The starting design is a helical minibinder of 79 residues that rests its first three helices against retinol dehydrogenase 5 from Neognathae, of which the sequence here may be only a part. All structures and binding outcomes described are computed predictions, not measurements.

Target sequence: MWQYFLLVALVWALVWLVRDRQTLPSVKDKHVFITGCDSGFGNLLARRLARRGYRVLAACLTQKGADSLQRGCAGHLRTTLLDVTCSESIRRAAEWVRAEVGEKG

Starting design: SNEIKDLLKKLQTGGMKGQIKTVKKLIKAKKKNRDSMSEEEILSLKAFIRVYADQMIMVLRDEGEYEVAEDLEKKVASQ

Co-folded model of the target and the binder:
Amino acid sequence: MWQYFLLVALVWALVWLVRDRQTLPSVKDKHVFITGCDSGFGNLLARRLARRGYRVLAACLTQKGADSLQRGCAGHLRTTLLDVTCSESIRRAAEWVRAEVGEKG
Amino acid sequence: SNEIKDLLKKLQTGGMKGQIKTVKKLIKAKKKNRDSMSEEEILSLKAFIRVYADQMIMVLRDEGEYEVAEDLEKKVASQ
């Protein structure tokens, strides 16, 4: 129950930021959170958004995936570990996201 | 619930084609497992699928895979 709410809240906030980009050409300094960044769509999206100037917070299942993504990306990209099926992992990732976004405040 | 957790785990790995297949399976599993899920869980999963698929559709369009993106849009809209 609670793990789905946390996941939805994080994804909704991040999607709002990404989907609204066409009305404002300046997307710099906006944070986006992407899960599943070890491979596939998440990996590709994370790299593309970082190159476009977003501050990307990329969640990976494995440290190998996180390290690989970090090395291959020219832009502001930070990684954390996340297993979306584990409540404790979601809680830790949410805390990490909050800390990363709040560093400016 | 176990079926949905297994599909969510699969979504975290694999290539693009595998992830598209997994999202489609997740839509079917949500429908199949409605009786074992609360209304809040069903709504949360529906929202997750919509958001995740929208990210996939954006990438697919950038790659010129318009047919695949359109098929996925139809499936997500009909969930």

From the binder's first helix and the following loop, Gln12 and Gly14 hydrogen-bond to target loops at Asp83, Val84 and Ser39. Binder Met16, Gln19, Ile20, Met56, Val59 and Leu60 gather around target Phe41. The third helix also runs along the target's N-terminal helix, and its Asp62 and Glu63 form salt bridges with target Arg48. Each candidate is built on the best design so far, called the reference, and compared with it.

## Candidate 1: positions 40, 44 and 47

The binder receives lysine in place of Glu40, asparagine in place of Ser44 and tyrosine in place of Ala47. The original residues respectively graze target Phe5 and lie against Tyr4 and Val8. When these changes are made, predicted affinity holds, and the reference stays. Asn44 still meets target Tyr4, while Lys40 and Tyr47 find no lasting partner, suggesting a tolerant edge of the interface.

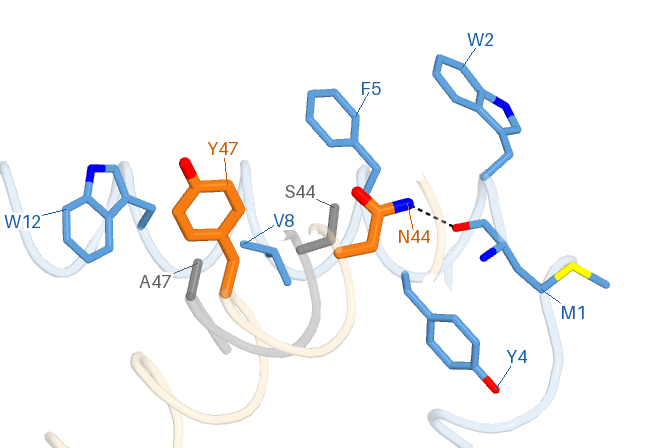
Asparagine in place of Ser44 and tyrosine in place of Ala47, with old side chains gray, new ones orange and target residues, including Tyr4 and Val8, blue. The close-ups each come from a single predicted structure, whose polar contacts are dashed; a bond that most other predictions lack is treated as absent in the text.

## Candidate 2: positions 44, 51 and 56

This candidate has alanine in place of Ser44, threonine in place of Val51 and leucine in place of Met56. On the target, the serine touches Tyr4, the valine Val11 and Val15, and the methionine Phe41. For this variant, the modelled strength of binding shrinks sharply, and it is discarded. No reliable bound arrangement emerges, and this comparison cannot separate the three changes.

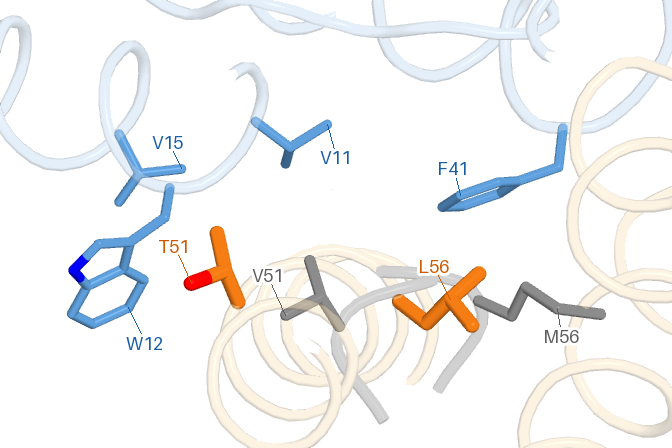
Threonine in place of Val51 and leucine in place of Met56, with target Val11, Val15 and Phe41.

## Candidate 3: positions 48, 54 and 56

Glycine in place of Phe48 and threonine in place of Asp54 accompany leucine in place of Met56. The old residues meet target Leu7, Arg19 (through a salt bridge) and Phe41, respectively. Once these changes are in the sequence, expected affinity is much lower, and they are dropped. The binder cannot be placed with confidence. Suspicion falls on the leucine shared with the previous candidate, although glycine could also weaken the helix.

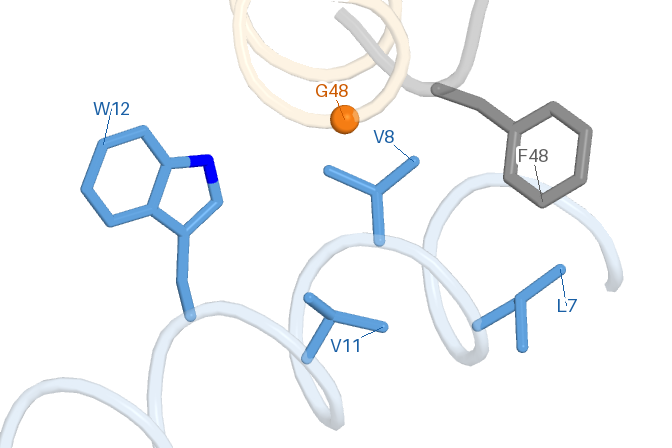
Glycine in place of Phe48, with target Leu7, Val8, Val11 and Trp12.

## Candidate 4: position 58

The single change is phenylalanine in place of Met58, which leans on target Val18. Affinity is estimated to be close to that of the reference, which stands. The ring lies against target Arg19 and Leu45, apparently exchanging one packing contact for others of similar value.

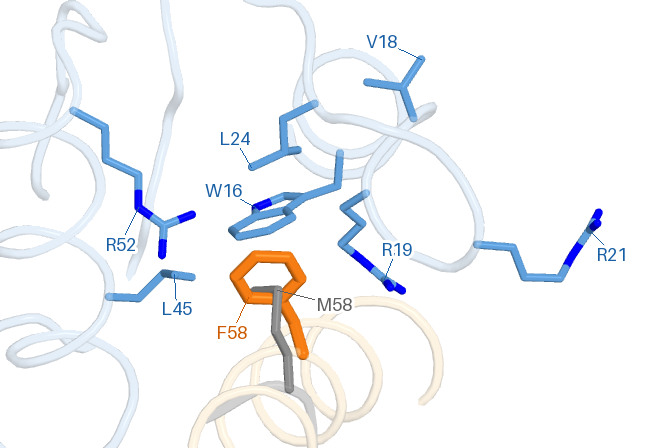
Phenylalanine in place of Met58, with target Val18, Arg19 and Leu45.

## Candidate 5: position 16

Here the binder carries glutamate in place of Met16, which covers target Gly40, Phe41 and Leu44. Against the reference, predicted affinity is similar, and the change is not kept. Glutamate retains target Gly40 and Phe41 but leaves Leu44, so its methylene groups may supply enough of the packing.

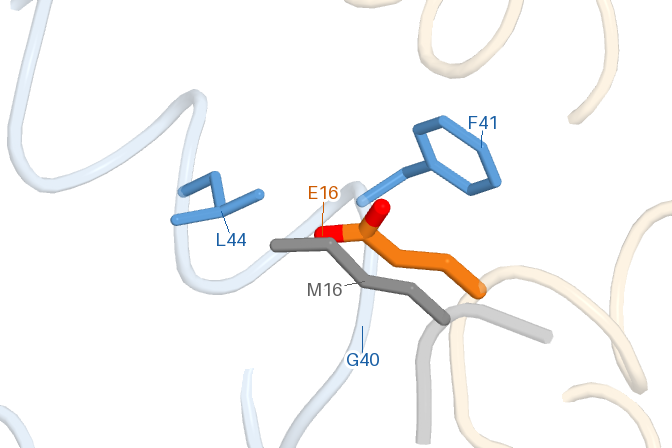
Glutamate in place of Met16, with target Gly40, Phe41 and Leu44.

## Candidate 6: positions 15, 55 and 58

The changes are serine in place of Gly15, tryptophan in place of Gln55 and leucine in place of Met58. The originals respectively brush target Gly40 and contact Leu45 and Val18. The computed outcome is essentially no change in binding, so the reference remains. Trp55 reaches target Val15, Ile34 and Leu45, Ser15 stays marginal, and Leu58 has no stable partner. Gains and losses may cancel.

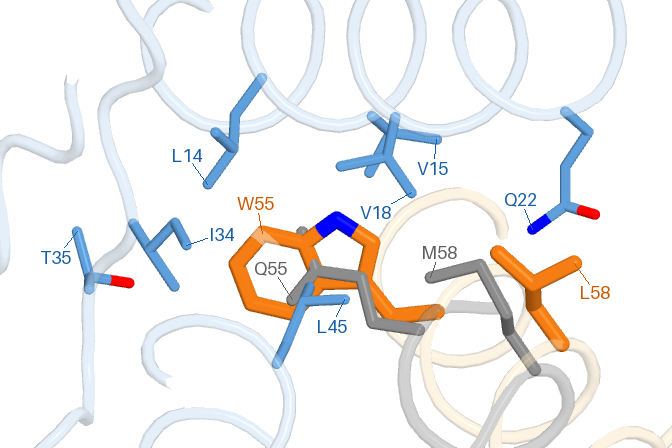
Tryptophan in place of Gln55 and leucine in place of Met58, with target Val15, Val18, Ile34 and Leu45.

## Candidate 7: position 55

This candidate has only isoleucine in place of Gln55, a neighbour of target Leu45. When it enters the binder, predicted affinity falls, and it is set aside. There is no dependable structure to interpret. Since the larger tryptophan is tolerated alongside other changes, branching near the backbone is a likelier difficulty than bulk.

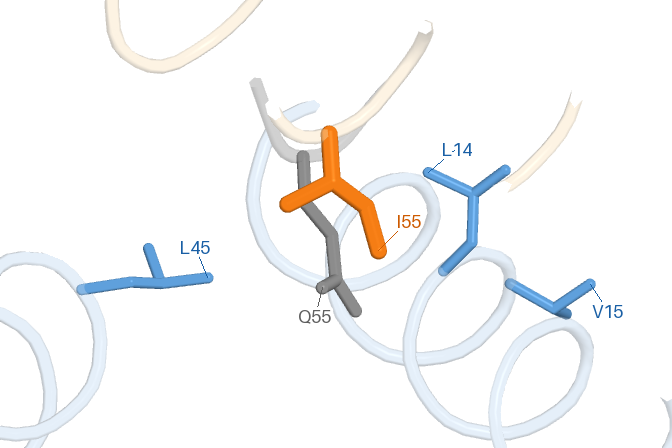
Isoleucine in place of Gln55, with target Leu14, Val15 and Leu45.

## Candidate 8: position 56

Leucine in place of Met56, which presses on target Phe41, now appears alone. For this variant, the predicted strength of binding shrinks greatly, and the reference is retained. Again no convincing complex forms. This change alone could account for the losses in candidates 2 and 3, though their other changes are not thereby shown to be harmless. Flexible, unbranched methionine probably fits beside the target's ring in a way that leucine cannot.

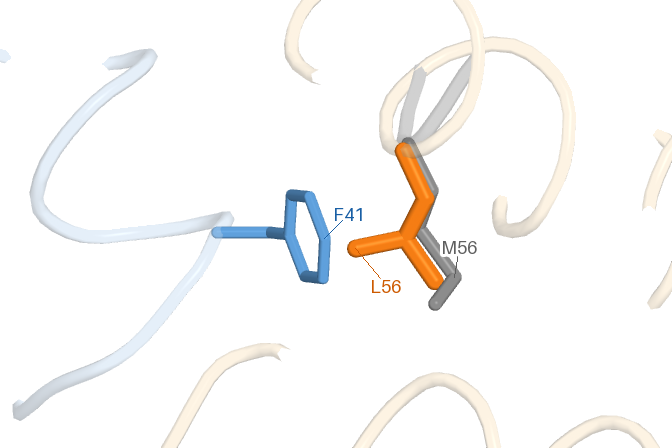
Leucine in place of Met56, superimposed on the reference's bound position, with target Phe41.

## Candidate 9: positions 13, 44 and 68

The binder takes valine in place of Thr13, alanine in place of Ser44 and lysine in place of Val68. The threonine skims target Ser39 and Leu61, the serine touches Tyr4, and the valine has no regular partner. With these in the sequence, expected affinity is higher, and this candidate becomes the reference.

Val13 nestles against target Asp38 and Leu61 and makes a backbone hydrogen bond to Ser39, whereas Ala44 and Lys68 make no persistent contact. Binder Phe48 also gains target Val84, and binder Tyr52 and Gln55 reach target Thr35. Better nonpolar packing at position 13 is a plausible cause, but no variant isolates it.

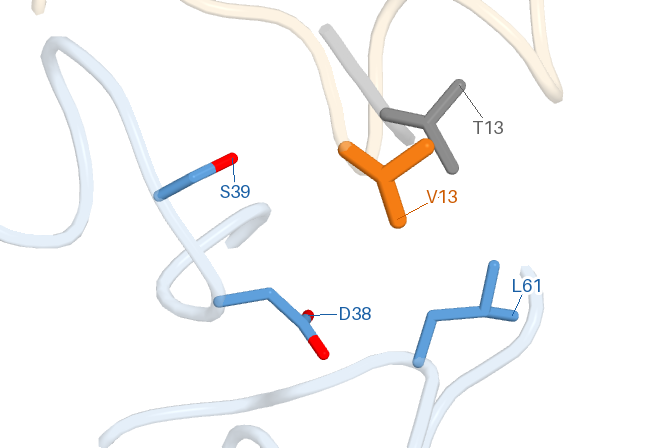
Valine in place of Thr13, with target Asp38, Ser39 and Leu61.

## Candidate 10: positions 13, 16 and 62

Lysine in place of Val13 comes with leucine in place of Met16 and methionine in place of Asp62. On the target, the valine meets Asp38, Ser39 and Leu61, the old methionine covers Gly40, Phe41 and Leu44, and the aspartate pairs with Arg48 and Arg52. Estimated affinity is near that of the reference, and nothing is carried forward. Lys13 keeps target Ser39 and Leu61, Leu16 keeps Gly40 and Phe41, and Met62 finds Leu45. The new packing may offset the lost salt bridges.

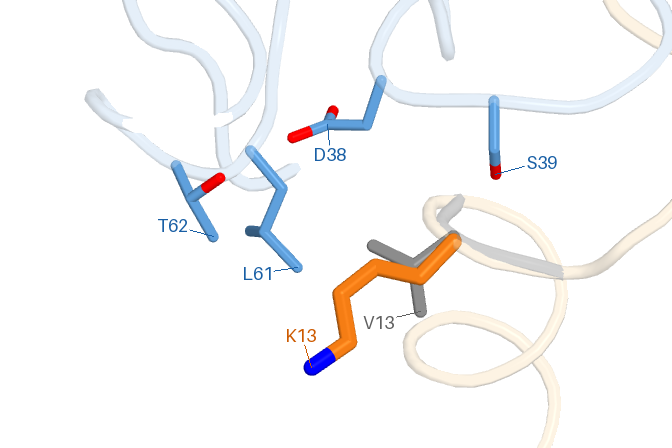
Lysine in place of Val13, with target Asp38, Ser39 and Leu61.

## Candidate 11: position 14

The change is tyrosine in place of Gly14, whose backbone hydrogen-bonds to target Ser39. Relative to the reference, computed affinity is lower, so glycine stays. The bond survives, but binder Leu8 and Phe48 lose target Val84, and binder Tyr52 loses target Thr35. Glycine may permit a loop geometry that seats the helices better.

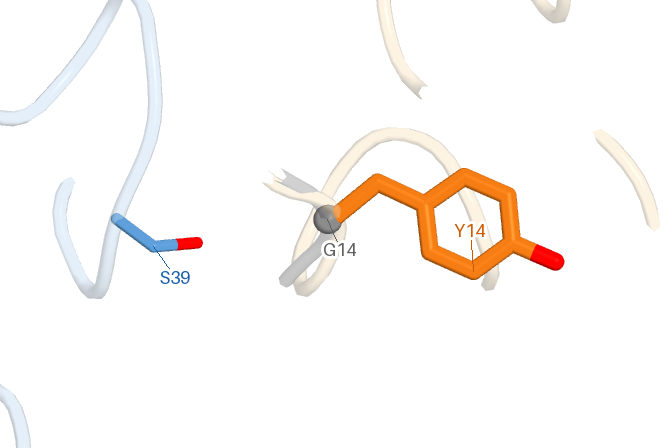
Tyrosine in place of Gly14, with target Ser39.

## Candidate 12: position 20

This candidate carries leucine in place of Ile20, part of the cluster around target Phe41. The predicted effect on binding is negligible, and isoleucine is kept. Leu20 only grazes the ring, while binder Val51 gains target Trp12. Position 20 seems less demanding than position 56.

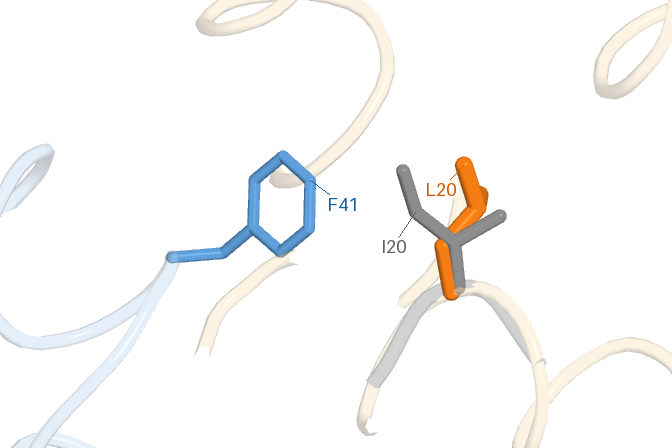
Leucine in place of Ile20, with target Phe41.

## Candidate 13: positions 40, 41 and 51

The binder receives methionine in place of Glu40, alanine in place of Glu41 and serine in place of Val51. Neither glutamate has a settled contact in the reference, and the valine just reaches target Thr35. When these are introduced, modelled affinity falls, and they are dropped. Met40 and Ala41 remain unengaged, and Ser51 brushes target Leu14. The binder shifts, losing its Gln12 hydrogen bond to target Asp83 and some packing against target Val84 and Thr35. A small polar residue at position 51 may be responsible, but its effect is not isolated.

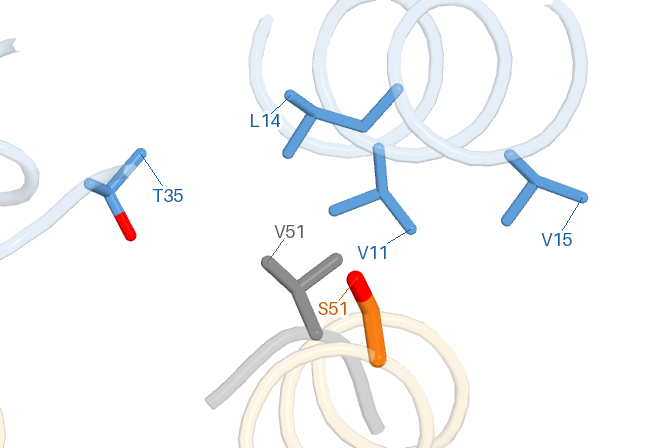
Serine in place of Val51, with target Val11, Leu14, Val15 and Thr35.

## Candidate 14: position 16

The sole change is lysine in place of Met16, which lies over target Gly40, Phe41 and Leu44. For this variant, the predicted strength of binding grows, making it the new reference. Lysine keeps all these partners, and binder Glu63 now also packs against target Arg48. Glutamate and leucine here both miss target Leu44, so a long, unbranched chain may preserve the fit, although the contacts do not clearly explain the advantage over methionine.

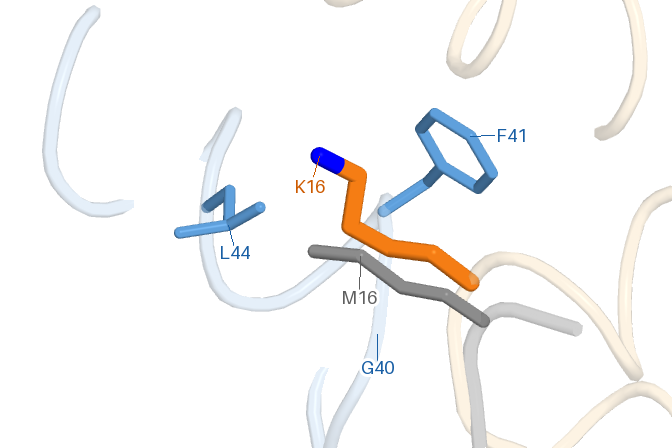
Lysine in place of Met16, with target Gly40, Phe41 and Leu44.

## Candidate 15: positions 5, 16 and 56

Phenylalanine in place of Lys5 joins leucine in place of both Lys16 and Met56. Lys5 touches target Thr85, while the other two meet the patch around target Phe41. Once these are present, expected affinity is far lower, and the reference stands. No trustworthy placement results, as with every earlier candidate containing Leu56, which is the likely cause.

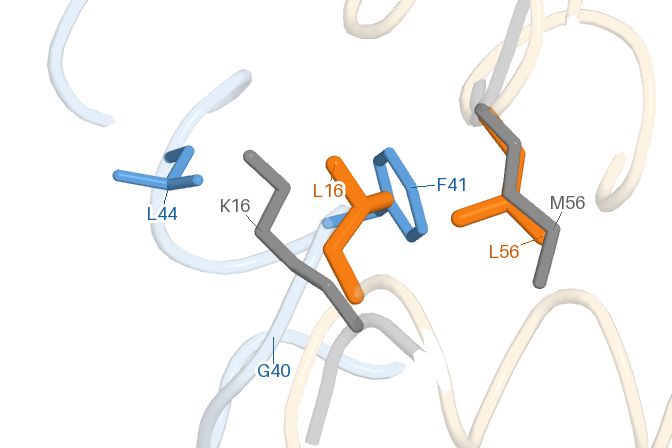
Leucine in place of Lys16 and Met56, superimposed on the reference's bound position, with target Gly40, Phe41 and Leu44.

## Candidate 16: position 63

Here the binder has aspartate in place of Glu63, which both packs against target Arg48 and forms a salt bridge with it. Affinity is estimated to exceed that of the reference, which this candidate replaces. Asp63 keeps the salt bridge without the packing, while binder Lys9 pairs with target Asp83 and binder Phe48 gains target Val8. The shorter acid may let the whole binder settle more favourably.

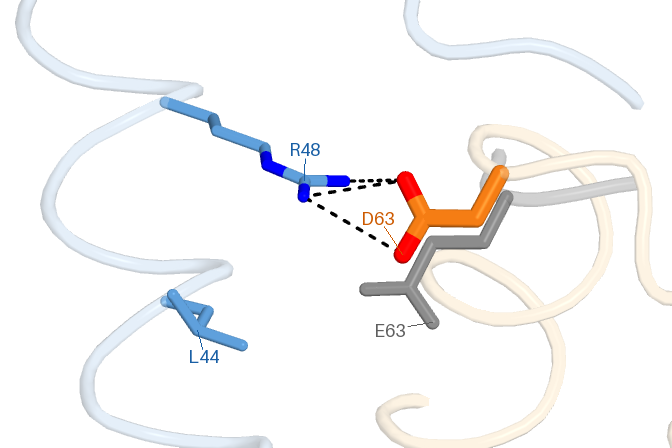
Aspartate in place of Glu63, with target Leu44 and Arg48.

## Candidate 17: position 17

Glutamate in place of Lys17 reverses the charge of a second-helix residue with no consistent target contact. Compared with the reference, predicted affinity is similar, and lysine remains. Glu17 is likewise unengaged. Contacts elsewhere with target Trp2, Phe5 and Val8 lapse, suggesting that they contribute little.

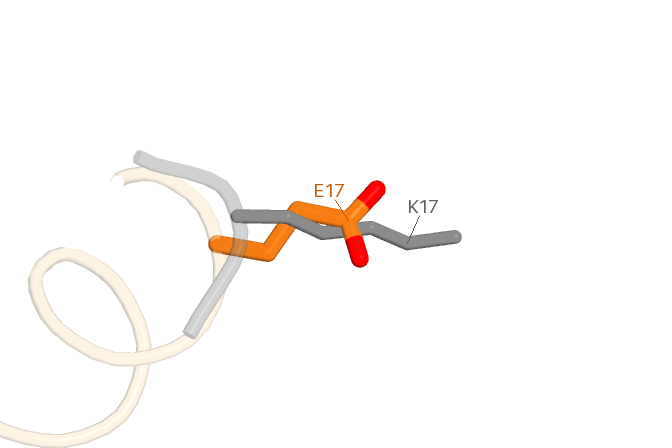
Glutamate in place of Lys17, with no target residue near enough to be shown.

## Candidate 18: position 48

This candidate has tyrosine in place of Phe48, which contacts target Val8 and Val84. The modelled outcome is no appreciable change in binding, and it is not adopted. Tyr48 lies against target Thr35 and Val84, and binder Met58 gains target Leu49. The binder's Gln12 hydrogen bond to target Asp83 disappears, as does packing against target Trp2 and Phe5, so these differences may balance.

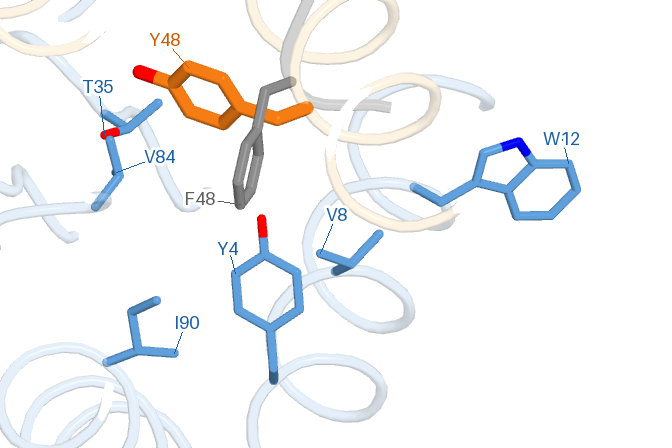
Tyrosine in place of Phe48, with target Val8, Thr35 and Val84.

## The resulting design and the target's preferences

The best design is candidate 16, which is predicted to bind far better than the start, through a confidently modelled interface. It carries Val13, Ala44 and Lys68 from candidate 9, Lys16 from candidate 14, and its own Asp63.

Final design: SNEIKDLLKKLQVGGKKGQIKTVKKLIKAKKKNRDSMSEEEILALKAFIRVYADQMIMVLRDDGEYEKAEDLEKKVASQ

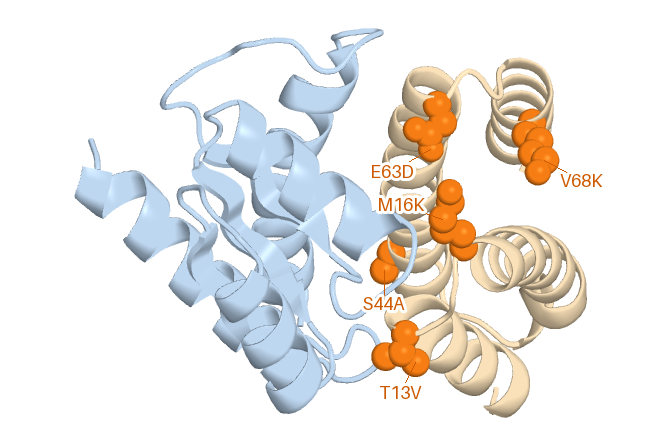
The final complex, with the target pale blue, the binder pale orange and the side chains that differ from the start as orange spheres.

The predictions favour a binder that surrounds target Phe41 using Lys16, Gln19, Ile20, Met56, Val59 and Leu60. Methionine at position 56 is the clearest preference. Lysine does best among the residues tried at position 16, while position 20 accepts either isoleucine or leucine.

On the target loops, the favoured design hydrogen-bonds through Gln12, keeps glycine at position 14, and offers target Leu61 an aliphatic surface from position 13. On the binder's third helix, either phenylalanine or tyrosine suits position 48, and aspartate is preferred to glutamate at position 63, opposite target Arg48. Binder positions 17, 58 and 62 appear more permissive.

The predictions argue most strongly against leucine at position 56, and also against isoleucine at 55 and tyrosine at 14. Less certainly, because it is only tested alongside other changes, they discourage a small polar residue at position 51.